A phenylalanine stands out at this site on a bacterial DUF1398 domain-containing protein, its aromatic ring projecting from a strand that continues through a histidine and a glutamate. Binding effects described here are model predictions, as are the structures, and experiments might show something different.

The target sequence is: MNAIELVQGAMKKAEKIRPKVGGFPYLAECMREAGVLKNVWTLPVGQSTFWTSAGVISVTNSPMVSGFHEVPVFDQEALIKALRADQAGQTTFPEFLSATWEAGVISYEADFSERKVTYLGSQGESYVEAYPAVEIH

The starting design, a 63-residue minibinder, is: RRTYLFVYRIKDDDGDDVYFLLIVDDDMTDEEIRERAREQYGPLSGRQERALDEFIRLLREAQ

The two are predicted to dock like this:
């Protein structure tokens, strides 16, 4: 099974089982079970990269910004507010991405084996948040 | 210092859209910026060089 099939299969499984609120741990466990090691979002260009046991794939969406922009200064308090709003089901994914960009995040990485998400600013800032293991069977 | 972003859509040799993305600090020299672009994308096309020239001009105007 190739990397594209691993990721697509994991996403389809997650769509069937994850709750509307608090669903990320379920998506992440589907990814881990399928052999996806990590996922990185590069926010300005809307690129999502998956490292899998079968190789690396990238999905490029429309860029969030185009042209010349000042990068927002990293604001951990604003980032945490965006995270809690999304975890409570209050934002769509595009709204979440926009809020994290406005909080100064340029990329974030989900590590599916360690169950941690790392958010990075442009000048070496970081915020790490763990999520629980869950049952998906 | 301040950090700036360029995102430009350009065509590759096969005619597909790619995004030319650079993130730089305003204390980088023009040559440091050009070298980062070449490290990230390899040799630059004429269109990429013109985009980079525009980026550097905008960066210096923002200072």
């Amino acid at each position: 099974m190739n990397a594209i099939e691993l990721v697509q299969g994991a996403m389809k499984k997650a769509e069937k089982i994850r709750p509307k609120v608090g669903g990320f741990p379920y998506l992440a466990e589907c990814m881990r079970e399928a052999g996806v090691l990590k996922n990185v979002w590069t926010l300005p260009v809307g690129q999502s990269t998956f490292w899998t046991s079968a190789g690396v794939i990238s999905v490029t969406n429309s860029p969030m910004v185009s042209g010349f922009h000042e990068v927002p200064v990293f604001d951990q308090e604003a980032l945490i507010k965006a995270l809690r709003a999304d975890q409570a089901g209050q934002t769509t994914f595009p709204e979440f991405l926009s809020a994290t960009w406005e909080a100064g995040v340029i990329s974030y990485e989900a590590d599916f084996s360690e169950r941690k998400v790392t958010y990075l600013g442009s000048q070496g800032e970081s915020y790490v948040e763990a999520y629980p293991a869950v049952e998906i069977h | 210092r301040r950090t700036y972003l360029f995102v430009y859509r350009i065509k590759d040799d096969d005619g597909d859209d790619v995004y030319f993305l650079l993130i730089v600090d305003d204390d980088m020299t023009d040559e440091e910026i050009r070298e980062r672009a070449r490290e990230q994308y390899g040799p630059l096309s004429g269109r990429q060089e013109r985009a980079l020239d525009e980026f550097i001009r905008l960066l210096r105007e923002a200072q």

Each mutant is made from the best design so far, the current lead, and judged against it. The starting design fills that role first, although it cannot be placed on the target with confidence.

The first mutant, D25R, is expected to leave affinity about the same. It reverses a charge on the binder's second strand, but neither version has a reliable pose, so there are no contacts to compare. Asp25 stays.

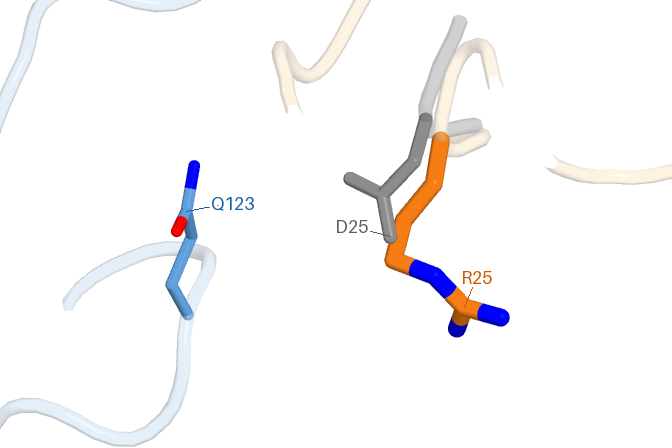
D25R is shown near target Gln123, with the old side chain gray, the new one orange and the target's residue blue. These views use one predicted model apiece and draw its polar contacts as dashes; only those that persist from model to model count as bonds in the text.

Together, I23V and L58A are expected to reduce affinity. Both trim hydrophobic side chains, on the binder's second strand and second helix respectively. Lost nonpolar surface is a plausible cause, but the placement remains uncertain and neither change can be singled out.

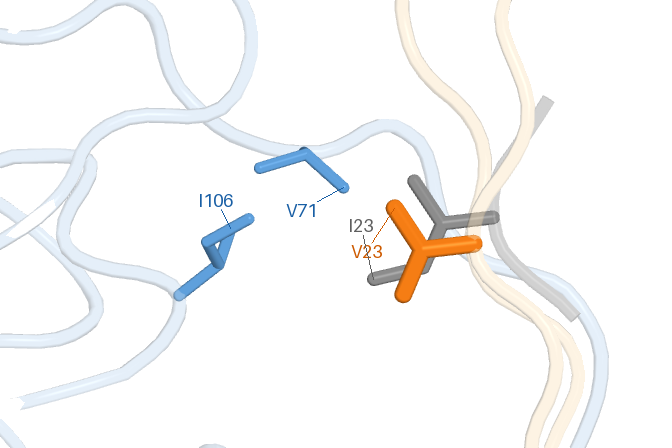
I23V is shown with target Val71 and Ile106.

Pairing T3H with L59M is predicted to reduce affinity too. A bulkier ring replaces threonine on the binder's first strand, and flexible methionine replaces leucine on its second helix. Without a dependable pose, contacts cannot explain the result.

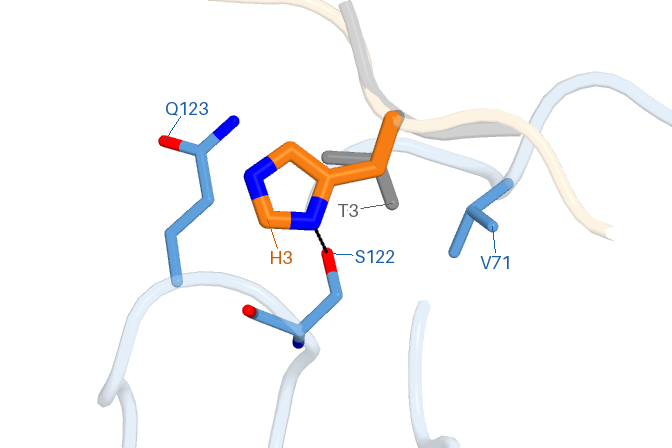
T3H appears beside target Val71, Ser122 and Gln123.

The combination of R2I and L21W is expected to enhance affinity, and it becomes the current lead. The binder now takes a well-defined position: its Ile2, in a loop, rests against target Glu70, while its Trp21, on the second strand, covers target Thr42, Pro44 and Val45. A broad indole ring plausibly suits that largely nonpolar patch, though this mutant alone cannot divide the credit.

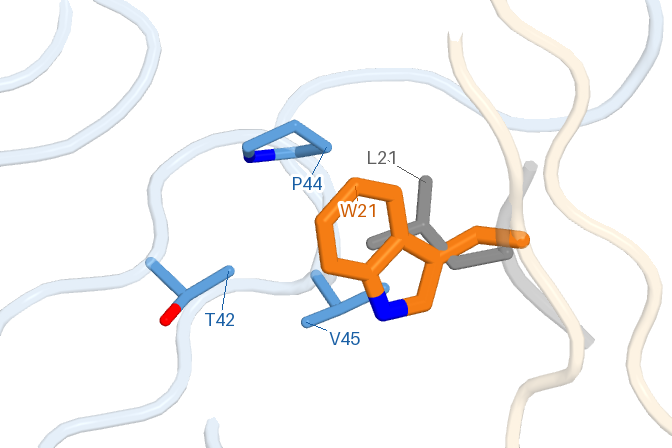
L21W is drawn with target Thr42, Pro44 and Val45.

L5H is expected to reduce affinity sharply. Binder Leu5 nestles against target Pro44, Val65 and Trp101, and its backbone hydrogen-bonds to that of target His69, as neighbouring strands do in a sheet. With histidine, the binder no longer has a reliable pose. A polar ring is probably a poor match for these hydrophobic surroundings.

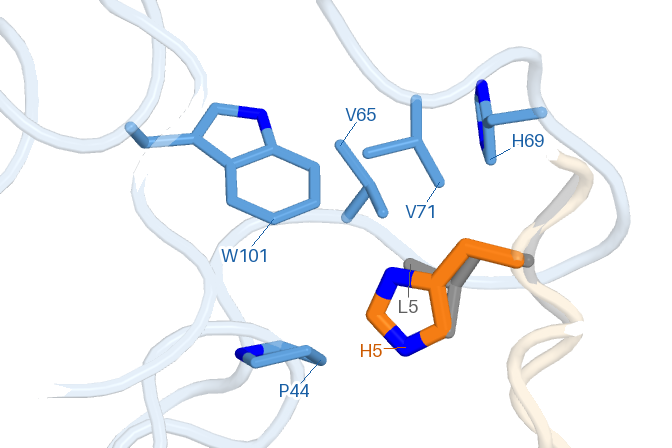
L5H is overlaid on the earlier design's pose, among target Pro44, Val65, His69, Val71 and Trp101.

With T3V, predicted affinity hardly moves. Binder Thr3 touches target Val71, shares a backbone hydrogen bond with it, and also hydrogen-bonds to target Gln123. Valine, similar in shape but lacking the hydroxyl, keeps the Val71 interactions and trades the Gln123 bond for packing against target Ser122 and Gln123. The exchange seems even, and it is not adopted.

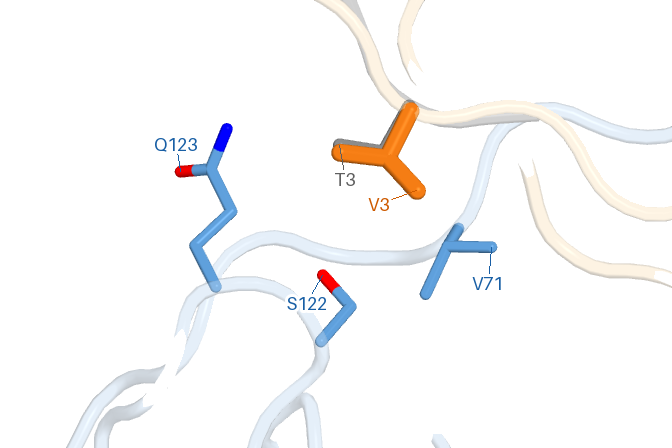
T3V is shown with target Val71, Ser122 and Gln123.

At the same position, T3P is expected to enhance affinity and is carried forward. Proline gives up the hydrogen bond to target Gln123 but keeps the packing and backbone bond with target Val71. It has no amide hydrogen to donate, yet its carbonyl can still accept a bond. Binder Val7 also gains contact with target Val45. The proline ring may help by holding the start of the strand in a suitable shape.

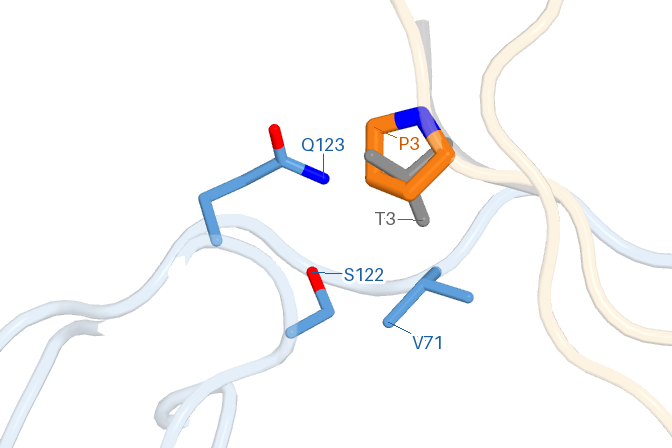
T3P appears alongside target Val71, Ser122 and Gln123.

A reduction in affinity is expected from I23M. Binder Ile23 lies against target Val71 and Ile106, and methionine keeps both while reaching target Ser122. The contacts alone do not explain the loss; perhaps the flexible chain costs more to hold still than branched isoleucine does. Ile23 remains.

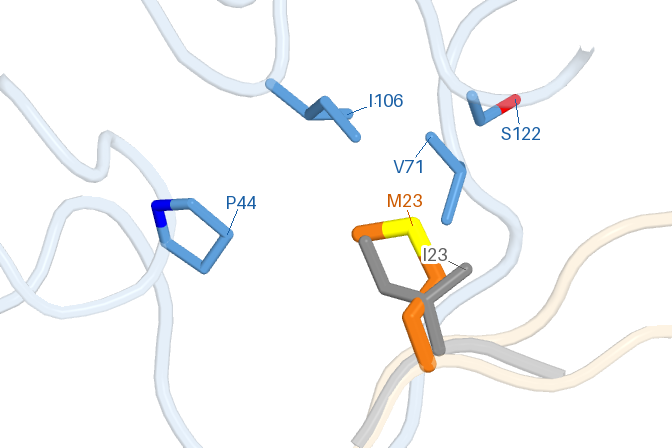
I23M is drawn among target Pro44, Val71, Ile106 and Ser122.

Y19D leaves expected affinity essentially unchanged. Binder Tyr19 spans target Val45, Thr60 and Pro63, whereas the short aspartate reaches only Val45. Binder Val7 picks up contact with target Pro63, which may compensate, or the tyrosine may simply contribute little. The current lead keeps Tyr19.

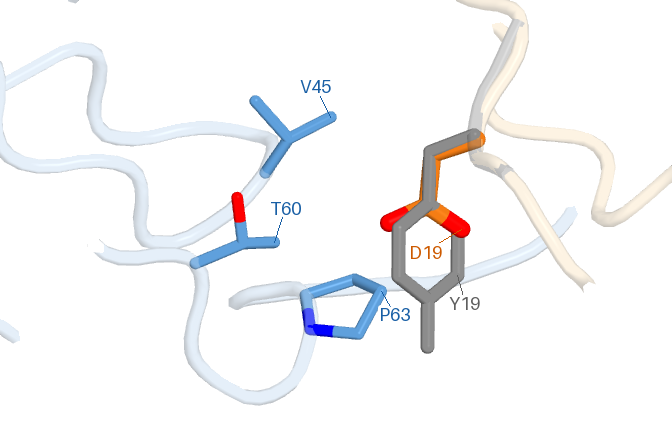
Y19D is shown with target Val45, Thr60 and Pro63.

On its own, L58A is expected to reduce affinity. Binder Leu58 leans from the second helix onto target Phe68, the site's prominent phenylalanine. Alanine still touches the ring, but a methyl group presumably covers much less of it. This change may therefore have contributed to the earlier loss alongside I23V.

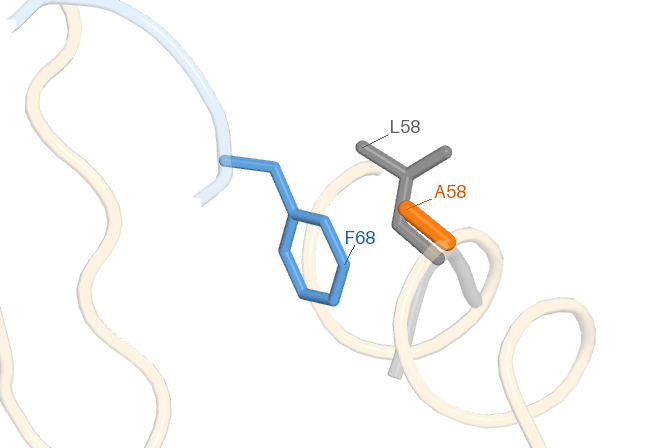
L58A appears next to target Phe68.

For L5N, the prediction is a large reduction in affinity. Asparagine preserves the backbone bond to target His69 and still meets target Pro44 and Trp101, but loses target Val65; binder Val7 gains target Pro63. As with histidine, the likely problem is a polar group in a nonpolar recess, where it sheds water without finding good replacement partners.

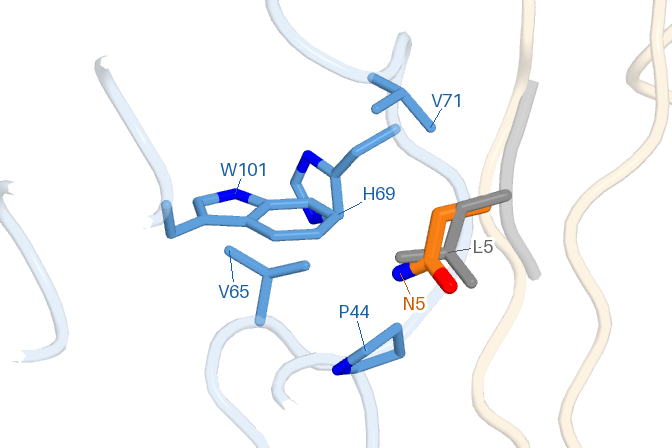
L5N is shown among target Pro44, Val65, His69, Val71 and Trp101.

The mutant carrying D25P and A62G is expected to reduce affinity. Binder position 25 loses its hydrogen bond to target Gln123, and position 62 loses its contact with target Phe68. Proline can also distort a strand and glycine can loosen a helix, so either change could be responsible.

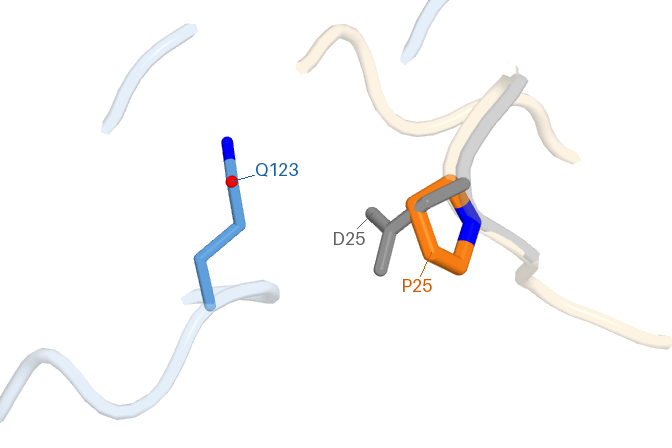
D25P is drawn beside target Gln123.

A62L likewise reduces predicted affinity. Both alanine and leucine touch target Phe68, so the contacts offer no clear reason. The end of the binder's helix may have room for only a small side chain against the ring, and Ala62 is retained.

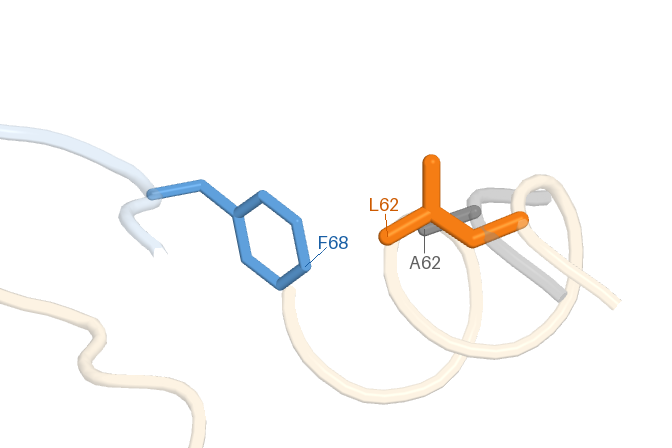
A62L is shown with target Phe68.

L5I is expected to enhance affinity greatly, and this mutant takes over as the current lead. Isoleucine keeps the backbone bond to target His69 and the packing with target Pro44 and Val65. It leaves target Trp101 and now presses against target His69 and Val71, while binder Val7 shifts from target Val45 to Val65. Isoleucine is hydrophobic like leucine, but branches closer to the backbone, a shape that favors strands. Taken with the histidine and asparagine results, this suggests the position needs a nonpolar side chain and is sensitive to its shape.

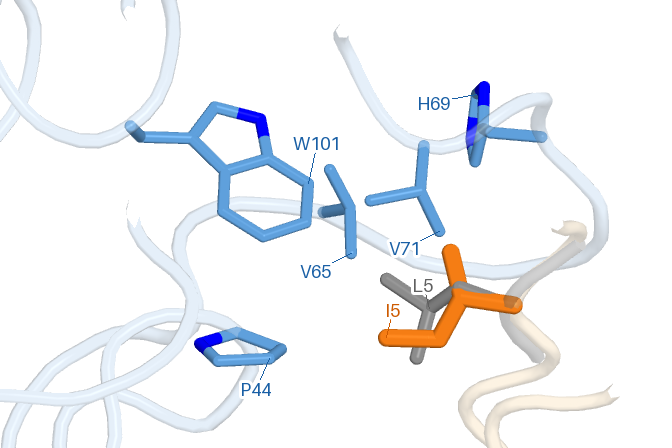
L5I appears among target Pro44, Val65, His69, Val71 and Trp101.

Combining Y4N with D25Q is expected to reduce affinity severely. Binder Asn4 still touches target Phe68 and Glu70, as the tyrosine does, and binder Gln25 preserves the hydrogen bond to target Gln123. Binder Val7 even regains target Val45. These contacts do not account for the drop. Losing the broad tyrosine ring is a reasonable suspect, but its effect cannot be separated from that of D25Q.

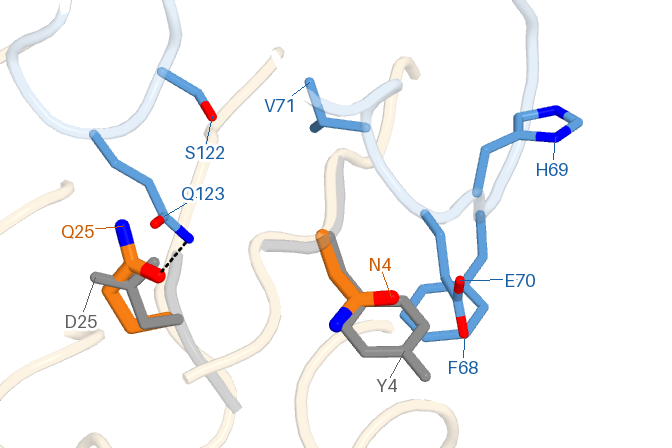
Y4N and D25Q are drawn with target Phe68, His69, Glu70, Val71, Ser122 and Gln123.

No appreciable shift in affinity is expected from R36K with E49Q. These positions, on the binder's first and second helices, make no lasting contact with the target before or after. Elsewhere, binder Ile5 gains target Trp101 and binder Val7 gains target Val45, without evident benefit. Neither change is kept.

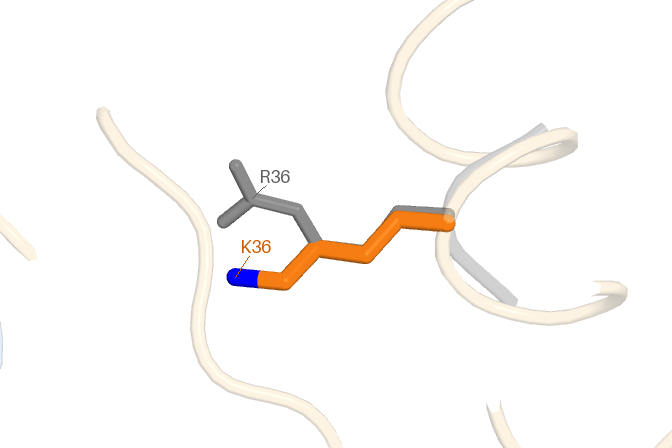
R36K is shown with no target residue close enough to draw.

E39R is also predicted to leave affinity much as it is. The charge reversal falls on the binder's first helix, where neither side chain steadily engages the target, which probably explains the indifference. Glu39 stays.

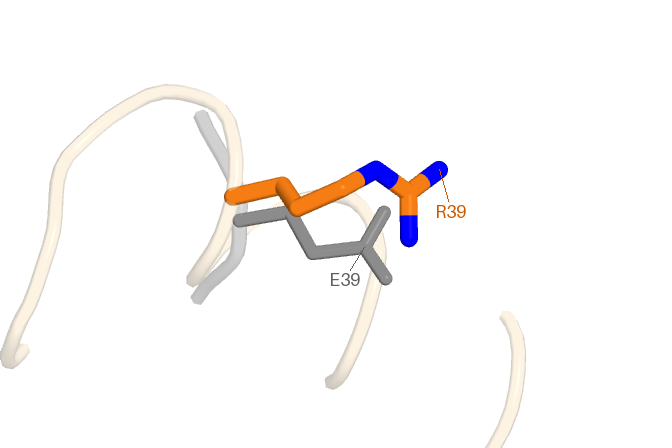
E39R appears alone, with no target residue near enough to include.

Making Y4K and V7L together is expected to reduce affinity steeply. Binder Lys4 remains against target Phe68 and Glu70. Binder Leu7 keeps valine's backbone bond to target Gly67 and its contact with target Val65, and adds target Pro44, Val45 and Pro63. Extra contacts need not mean a better fit, and leucine may crowd this spot. Both mutants that remove Tyr4 fare very poorly, which points toward its ring, although each carries another change.

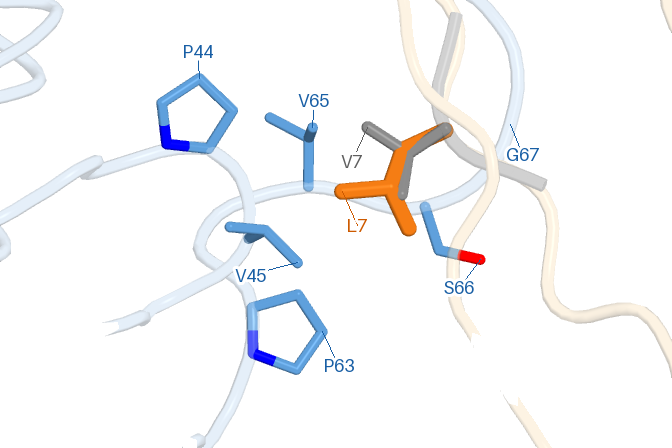
V7L is shown with target Pro44, Val45, Pro63, Val65, Ser66 and Gly67.

I2R, which restores the starting residue, is expected to have little effect on affinity. Binder Ile2 rests against target Glu70, while arginine forms a salt bridge with it, apparently a comparable arrangement. Ile2 is retained. The result suggests that L21W supplied most of the gain when it arrived with R2I, although the binder has changed elsewhere since then.

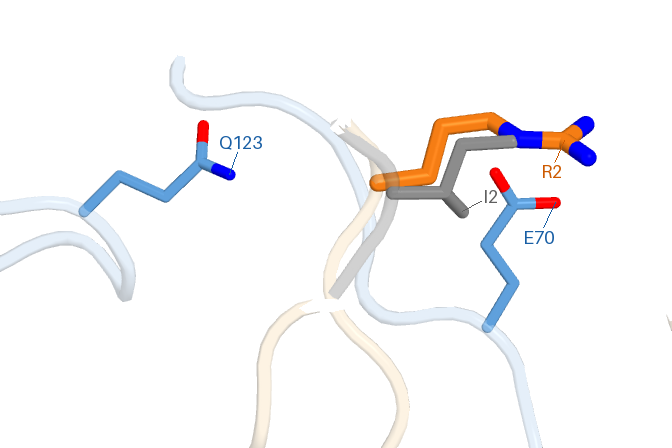
I2R is drawn near target Glu70 and Gln123.

The best design overall carries R2I, T3P, L5I and L21W, which together are expected to enhance affinity greatly over the start and give a confidently modelled interface.

Its sequence is: RIPYIFVYRIKDDDGDDVYFWLIVDDDMTDEEIRERAREQYGPLSGRQERALDEFIRLLREAQ

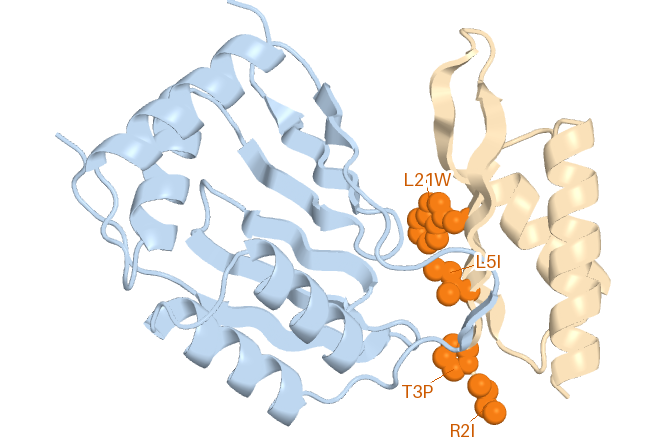
The whole final complex shows the target in pale blue and the binder in pale orange, with side chains that differ from the start as orange spheres.

Against this target, the predictions favor a binder whose first strand pairs with the target's backbone, joining binder positions 3, 5 and 7 to target Val71, His69 and Gly67. Position 5 shows the clearest preference: a hydrophobic side chain, with isoleucine the best of those tried, facing target Pro44, Val65 and Val71. Proline is preferred at position 3. Tyrosine at 4 and valine at 7 are the safer choices, though the evidence comes from paired changes.

On the binder's second strand, the predictions favor a large aromatic side chain at 21, over target Thr42 and Val45, and isoleucine at 23, against target Val71 and Ile106. Binder Asp25 supplies a hydrogen bond to target Gln123, of uncertain value on its own. Target Phe68 is best surrounded by nonpolar surface, provided here by binder Tyr4 and Phe6 from the strand and Phe55, Leu58, Leu59 and Ala62 from the second helix.

Binder positions 2, 19, 36, 39 and 49 tolerate the changes tried. What the predictions disfavor is a polar side chain at 5, methionine at 23, trimming Leu58 to alanine, enlarging Ala62 to leucine and, probably, giving up the aromatic ring at 4.